Client: This site on the KaiB domain protein from Mesorhizobium mixes hydrophobic side chains with acids and bases, across helices, strands and loops. How does a nanobody cover such a surface without burying polar groups unpaired?

The target is: MSVSDRSDPGANGLLRLYVAGDAPGARRALENRLRIMEELAGGIEIQIVDVLAHPEEAERAGILATPTLSDESTTPPRRLIGDISNIAQVLDYFGYRKKDSGYDHS

The starting nanobody is: EVQLVESGGGLVQPGRSLTLSCAASGSTFSGYLVGWYRQAPGKQRELVAAILSTVTIYADSVKGRFTISRDNAKNSIYLQMNSLRPEDTALYYCAREKIYPDEYDYWGQGTQVTVSS

Modelled complex:
Amino acid sequence: MSVSDRSDPGANGLLRLYVAGDAPGARRALENRLRIMEELAGGIEIQIVDVLAHPEEAERAGILATPTLSDESTTPPRRLIGDISNIAQVLDYFGYRKKDSGYDHS
Amino acid sequence: EVQLVESGGGLVQPGRSLTLSCAASGSTFSGYLVGWYRQAPGKQRELVAAILSTVTIYADSVKGRFTISRDNAKNSIYLQMNSLRPEDTALYYCAREKIYPDEYDYWGQGTQVTVSS
Repeated sequence: MSVSDRSDPGANGLLRLYVAGDAPGARRALENRLRIMEELAGGIEIQIVDVLAHPEEAERAGILATPTLSDESTTPPRRLIGDISNIAQVLDYFGYRKKDSGYDHS
Repeated sequence: EVQLVESGGGLVQPGRSLTLSCAASGSTFSGYLVGWYRQAPGKQRELVAAILSTVTIYADSVKGRFTISRDNAKNSIYLQMNSLRPEDTALYYCAREKIYPDEYDYWGQGTQVTVSS
């Protein structure tokens, strides 16, 4: 039996990860997405945009390279292109700050 | 509309193997991030393994022991679990994660895996 999940009221932010689903960097990007989400214990959602399935979304967002991790809630968007393996640096870049009980998004 | 049905869970001894299966109806797995999550009592749900197109990813705790695969003709994914340990004991869920612009993840009801002497 399948169940749709509600929006998580504990989630503090939403990022988008643009990947080309069969390209050389996609595996590492997806692995690092997992590590980022684990580090924040579910306090962030990183939505995948597969640019092979949705080329119009990559064009609209002006994505010229994959992988790209993007916070599109700001103007201009904040983006990291390429390797996101330095998790602490990624979190700092997007404004996630350590608190006594975890991270918070400023 | 989309339904995910897991099977293959059970009670096994440490060091043994199990294969979990998840069949989808009402939609396809193709084009989506699909995978297996697990939740042990008192712990948060965690991703175990996932596949997008031809790319697979694994939680560090299961690398080298678990293998995810997909059979598009059967609209199914599988999790081969080898060298099972007591810490693998959990309720295992099949899930199809949303990919932009979809609004919903879809989850199966879960299948219990218990690894105990």

Consultant: Every structure here is computed, as is every verdict on binding, so nothing is measured. Numbering runs sequentially along each chain, without an antibody scheme. Each design mutates the incumbent, the best binder so far, and is compared with it.

Client: What does T54->R + V55->T + Y100->I do?

Consultant: It is predicted to be advantageous and becomes the incumbent. In CDR2, T55 keeps valine's contacts with target A26 and R27 and adds a hydrogen bond to the target's G21 backbone, while R54 only grazes target D22. In CDR3, I100 retains target E57 but gives up the tyrosine's contacts with target R16, Q47, I48 and V49. No single mutation can take the credit.

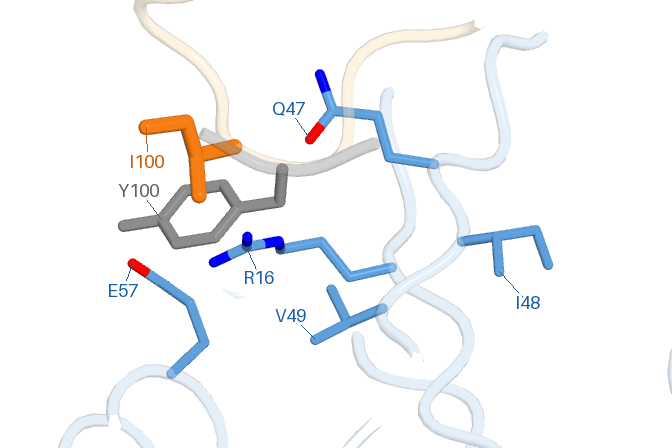
Y100->I near target R16, Q47, I48, V49 and E57, with the old side chain gray, the new one orange and target residues blue. These views use one predicted model apiece and draw its polar contacts as dashes; the text goes by what most predictions agree on, which may be fewer bonds.

Client: And K98->G?

Consultant: It is computed to be favorable and is kept. The lysine's salt bridge to target E45 disappears, but the binder shifts, pairing its I99 backbone with that of target D50 and bringing P101 against target V49. Glycine may let CDR3 settle differently.

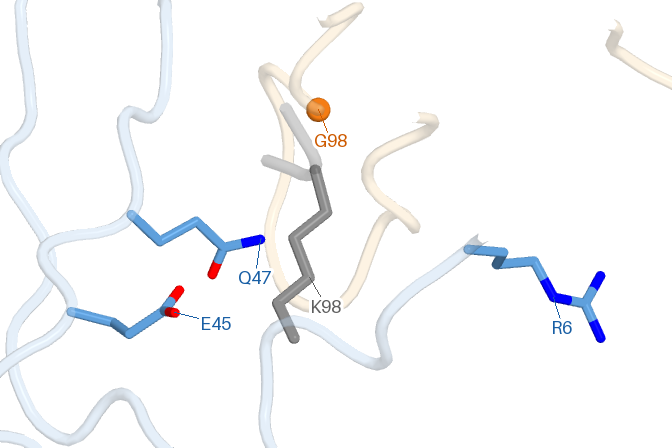
K98->G beside target R6, E45 and Q47.

Client: How about I57->L + P101->E?

Consultant: That is predicted to be harmful, so the incumbent stays. Leucine meets target L30 and E31 as isoleucine does. Proline rests against target R16, V49 and E57, whereas glutamate merely brushes R16, and the binder moves, losing I99's backbone bond. Those losses may be the cost.

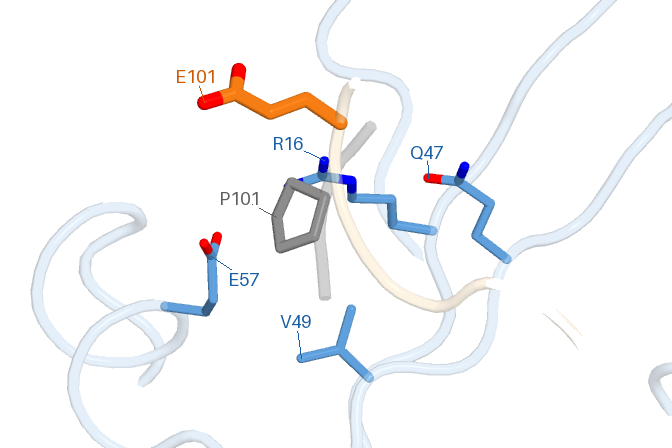
P101->E among target R16, Q47, V49 and E57.

Client: What happens with L52->N?

Consultant: It is predicted to be severely damaging and is dropped. Binder L52 lies against target G21 and L30, while the mutant cannot be placed reliably. A polar amide presumably suits that nonpolar patch poorly.

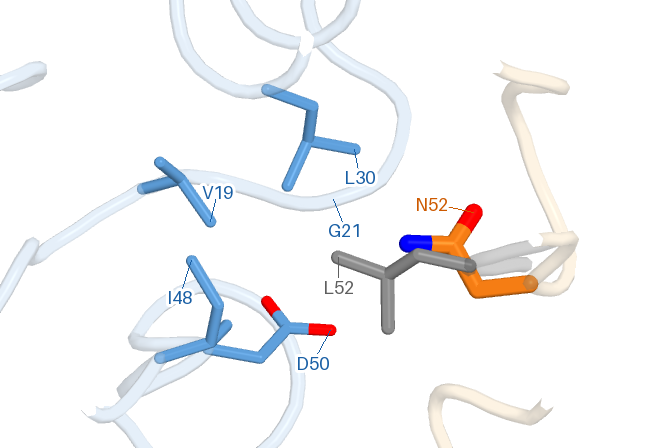
L52->N laid onto the incumbent's pose, with target G21, L30, I48 and D50.

Client: And I100->T + Y104->P?

Consultant: This design is superior by the score and takes over. T100 keeps a backbone hydrogen bond to target Q47 but sheds isoleucine's packing against target H54 and E57. Proline abandons the tyrosine's contacts with target R6 and D8. The binder repositions, so its G31 backbone bonds to target H54 and its L52 reaches target I48 and D50. The benefit may lie in that new seating.

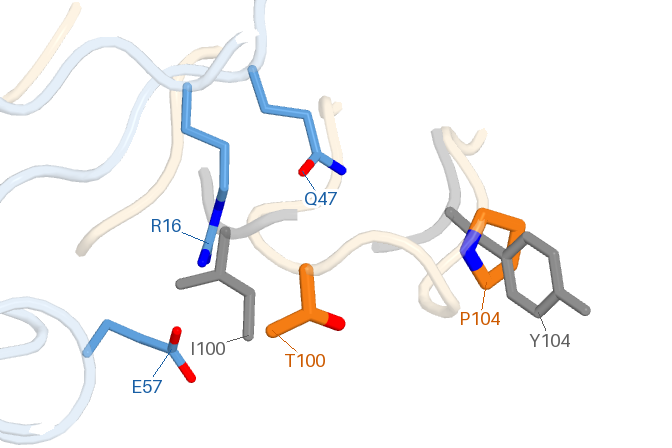
I100->T + Y104->P near target R16, Q47 and E57, with the old binder laid onto the new pose.

Client: What about the reversal R54->T?

Consultant: It is predicted to be tolerated, with no clear gain, so R54 stays. In the incumbent, arginine forms a salt bridge with target D22, which threonine hardly reaches. That bridge appears dispensable.

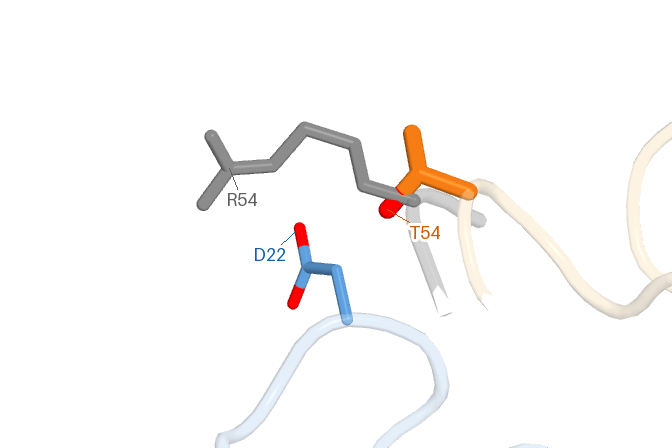
R54->T beside target D22.

Client: How does T56->W + I57->L + P101->N fare?

Consultant: It is computed to be unfavorable and is set aside. T56's backbone hydrogen bond to target R27 gives way to a glancing tryptophan contact, and the R54 bridge goes. L57 still meets target L30 and E31, and N101, like proline, meets target L14. Tryptophan's bulk is a plausible cause, though it is not isolated.

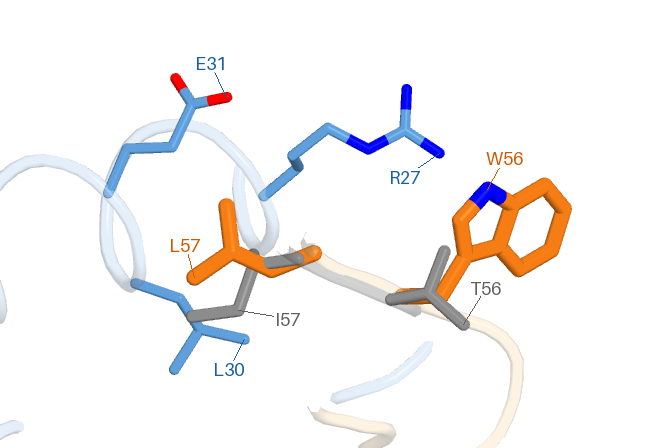
T56->W + I57->L with target R27, L30 and E31.

Client: And L52->N + G98->N + T100->N?

Consultant: It is far inferior by the score and is discarded. With no trustworthy pose, its contacts are unknown. Replacing L52, which now touches target G21, L30, I48 and D50, may be explanation enough, given the earlier result for asparagine alone.

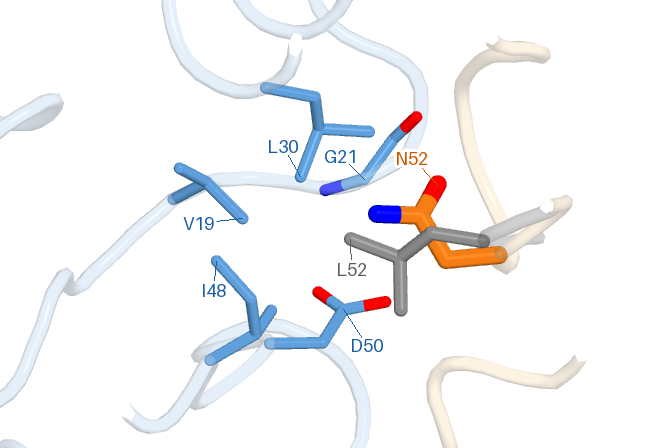
L52->N overlaid on the incumbent's pose, near target G21, L30, I48 and D50.

Client: What of L52->F + S53->E?

Consultant: It is predicted to be very harmful, again yielding no dependable pose. Phenylalanine may crowd the leucine's niche, and glutamate replaces a serine that hydrogen-bonds to target D22, possibly setting acid against acid.

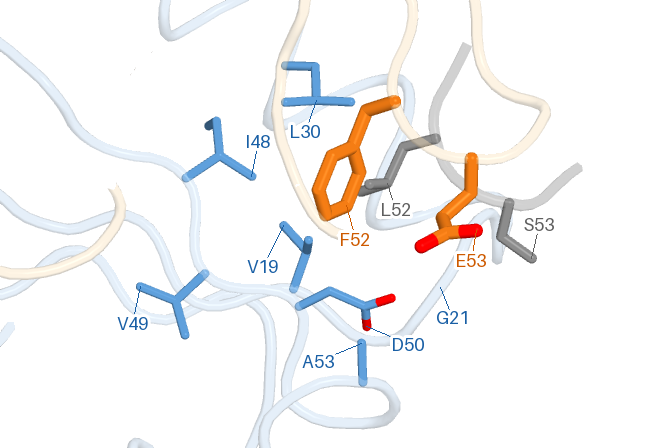
L52->F + S53->E near target G21, L30, I48 and D50.

Client: What does G31->R do in CDR1?

Consultant: It is computed to be unfavorable, so glycine remains. The backbone bond to target H54 survives and arginine adds packing against target A53, so the contacts do not explain the result.

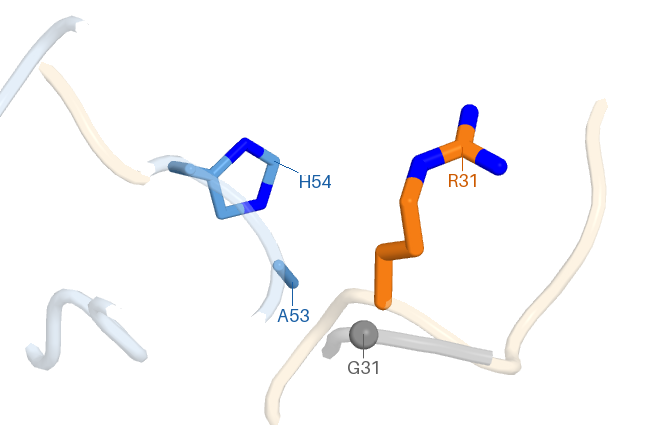
G31->R beside target A53 and H54.

Client: And L52->Y + S53->N?

Consultant: That pair is predicted to be strongly damaging. Tyrosine keeps target L30 and hydrogen-bonds to target D50, but loses target G21 and I48, while asparagine forfeits serine's bond to target D22. The binder shifts, breaking the hydrogen bonds from its G31 and T55. The larger side chains probably unseat CDR2.

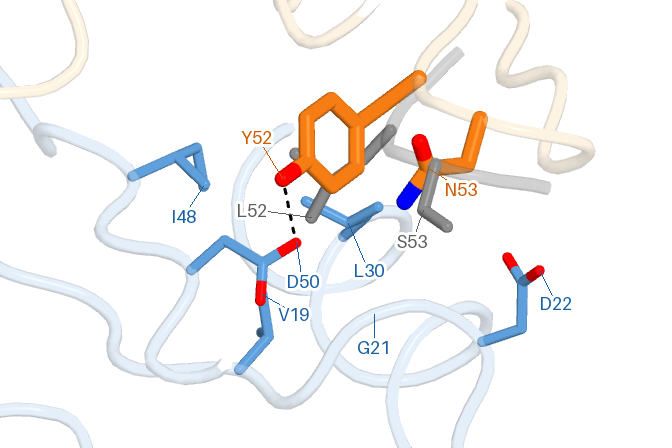
L52->Y + S53->N with target G21, D22, L30, I48 and D50.

Client: How about Y32->V + I99->T?

Consultant: It is computed to be highly unfavorable. Binder Y32 and I99 both lean on target H54, which valine scarcely reaches. Threonine keeps that contact and the backbone bond to target R16, but P101 leaves target L14. Thinner nonpolar cover around the histidine may be responsible.

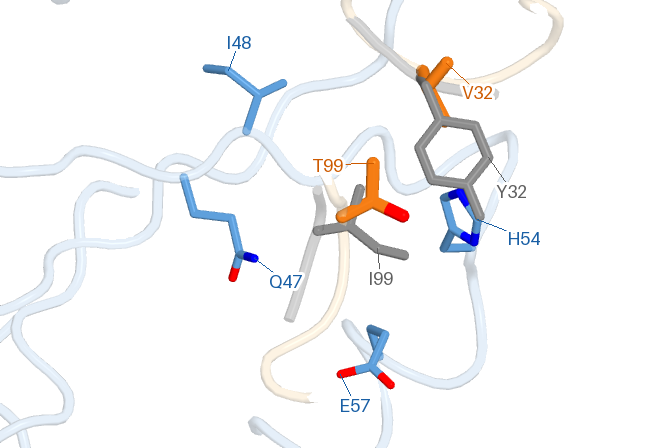
Y32->V + I99->T near target Q47, I48, H54 and E57.

Client: And I57->L by itself?

Consultant: It is predicted to be harmless, though the incumbent stands. Either isomer covers target L30 and E31, although binder L52 slips off L30. This suggests that the earlier designs containing it suffer mainly from their other mutations.

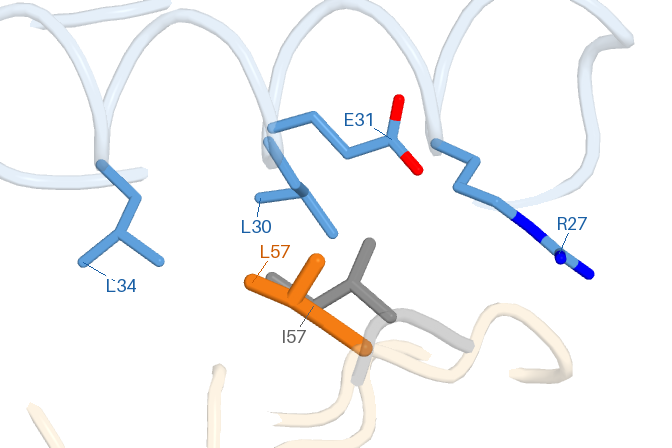
I57->L beside target R27, L30, E31 and L34.

Client: What comes of S53->R + T55->E?

Consultant: The design is inferior by the score. R53 forms a salt bridge with target D50, and E55 with target R27. However, serine's bond to target D22, threonine's bond to the target's G21 backbone and the R54 bridge all vanish. The new charge pairs apparently cannot replace the fit of small hydroxyl side chains.

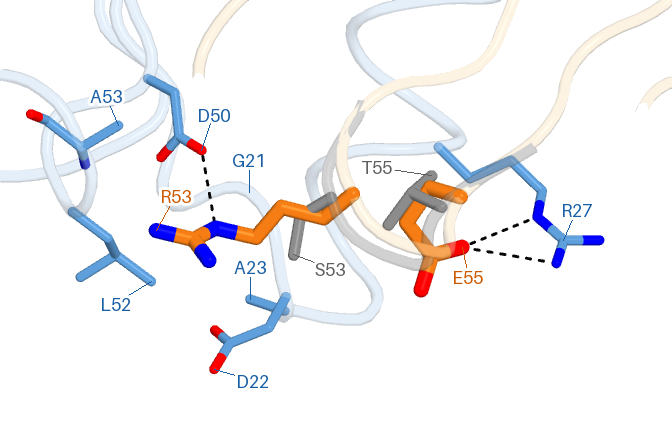
S53->R + T55->E with target G21, D22, R27 and D50.

Client: And L52->M + T100->A + P101->A?

Consultant: It is predicted to be damaging and is not kept. Methionine holds target L30 and D50 but misses G21 and I48. A100 trades the bond to target Q47 for contact with target H54, and A101 meets target R16 instead of L14. The pose also changes, costing binder G31 its hydrogen bond, so the blame cannot be apportioned.

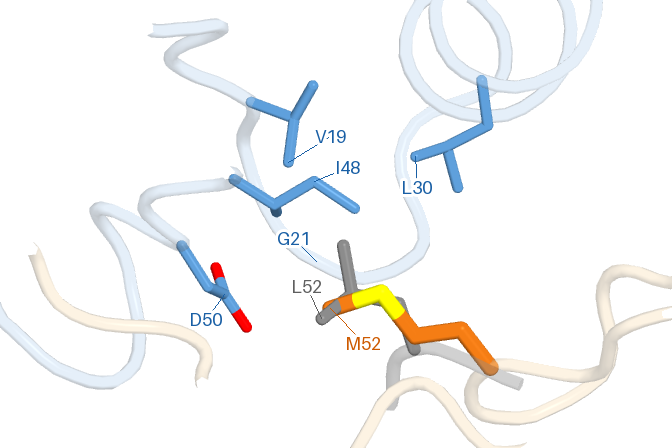
L52->M near target G21, L30, I48 and D50.

Client: What about Y32->V alone?

Consultant: It is predicted to be harmful, so tyrosine stays. Valine makes no lasting contact with target H54, and binder P101 loses target L14. The ring seems to matter, and the larger penalty alongside I99->T suggests that threonine adds a cost there.

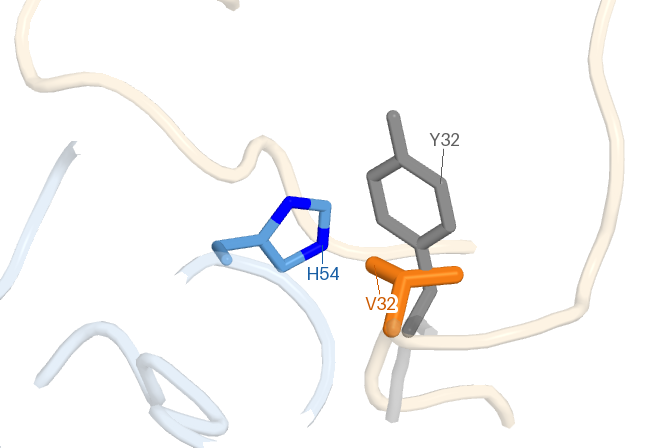
Y32->V beside target H54.

Client: And I99->V?

Consultant: It is computed to be neutral, leaving the incumbent in place. Valine preserves the backbone bond to target R16 and the packing against target H54, and T100 gains target E57. P101 again loses target L14, so that contact looks minor.

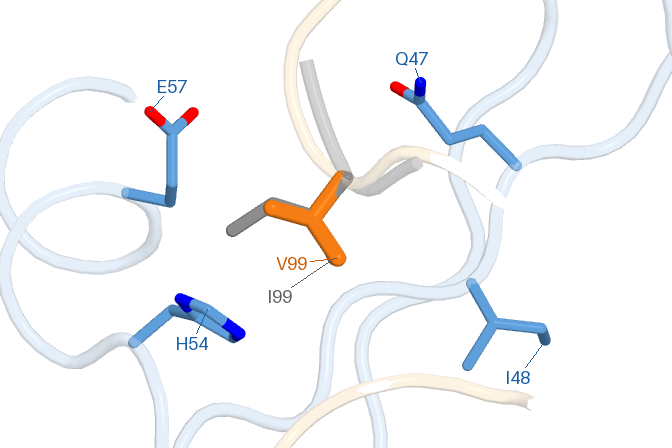
I99->V near target Q47, I48, H54 and E57.

Client: Which design is best overall?

Consultant: The one carrying T54->R + V55->T + K98->G + Y100->T + Y104->P. It is far superior to the start by the score, and its interface is predicted with confidence.

Its sequence is: EVQLVESGGGLVQPGRSLTLSCAASGSTFSGYLVGWYRQAPGKQRELVAAILSRTTIYADSVKGRFTISRDNAKNSIYLQMNSLRPEDTALYYCAREGITPDEPDYWGQGTQVTVSS

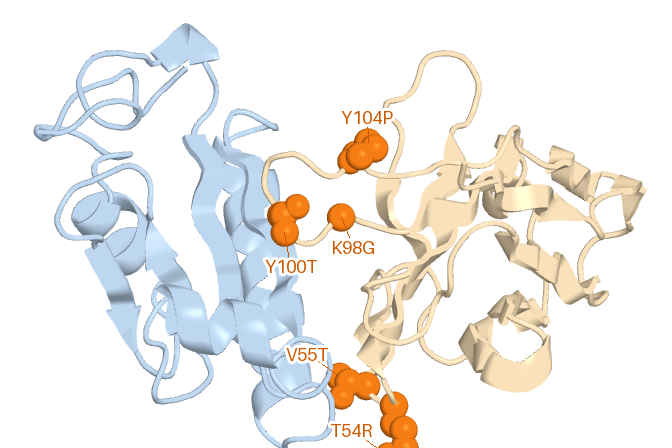
The whole final complex, with the target pale blue, the binder pale orange and side chains that differ from the start as orange spheres.

Client: So what does this target want from a binder?

Consultant: The predictions favor a closely fitted CDR2. Leucine at binder position 52 sits among target G21, L30, I48 and D50. Small hydroxyl side chains at 53 and 55 bond to target D22 and G21, and isoleucine or leucine at 57 covers target L30 and E31. Position 54 accepts arginine or threonine.

Around target H54, they favor glycine at binder position 31, tyrosine at 32 and a branched nonpolar residue at 99. CDR3 does best with G98, T100 and P104, and it reaches target R16 and Q47 through backbone hydrogen bonds. Binder L33, L47 and E97 meet target I48, L34 and R33 respectively, though their importance is untested.

The predictions argue against polar or aromatic replacements at binder position 52, long charged side chains at 53 and 55 together, arginine at 31 and valine at 32, though some of that evidence comes only from combined mutations. On this surface, they favor preserving close fit and backbone hydrogen bonds over adding salt bridges.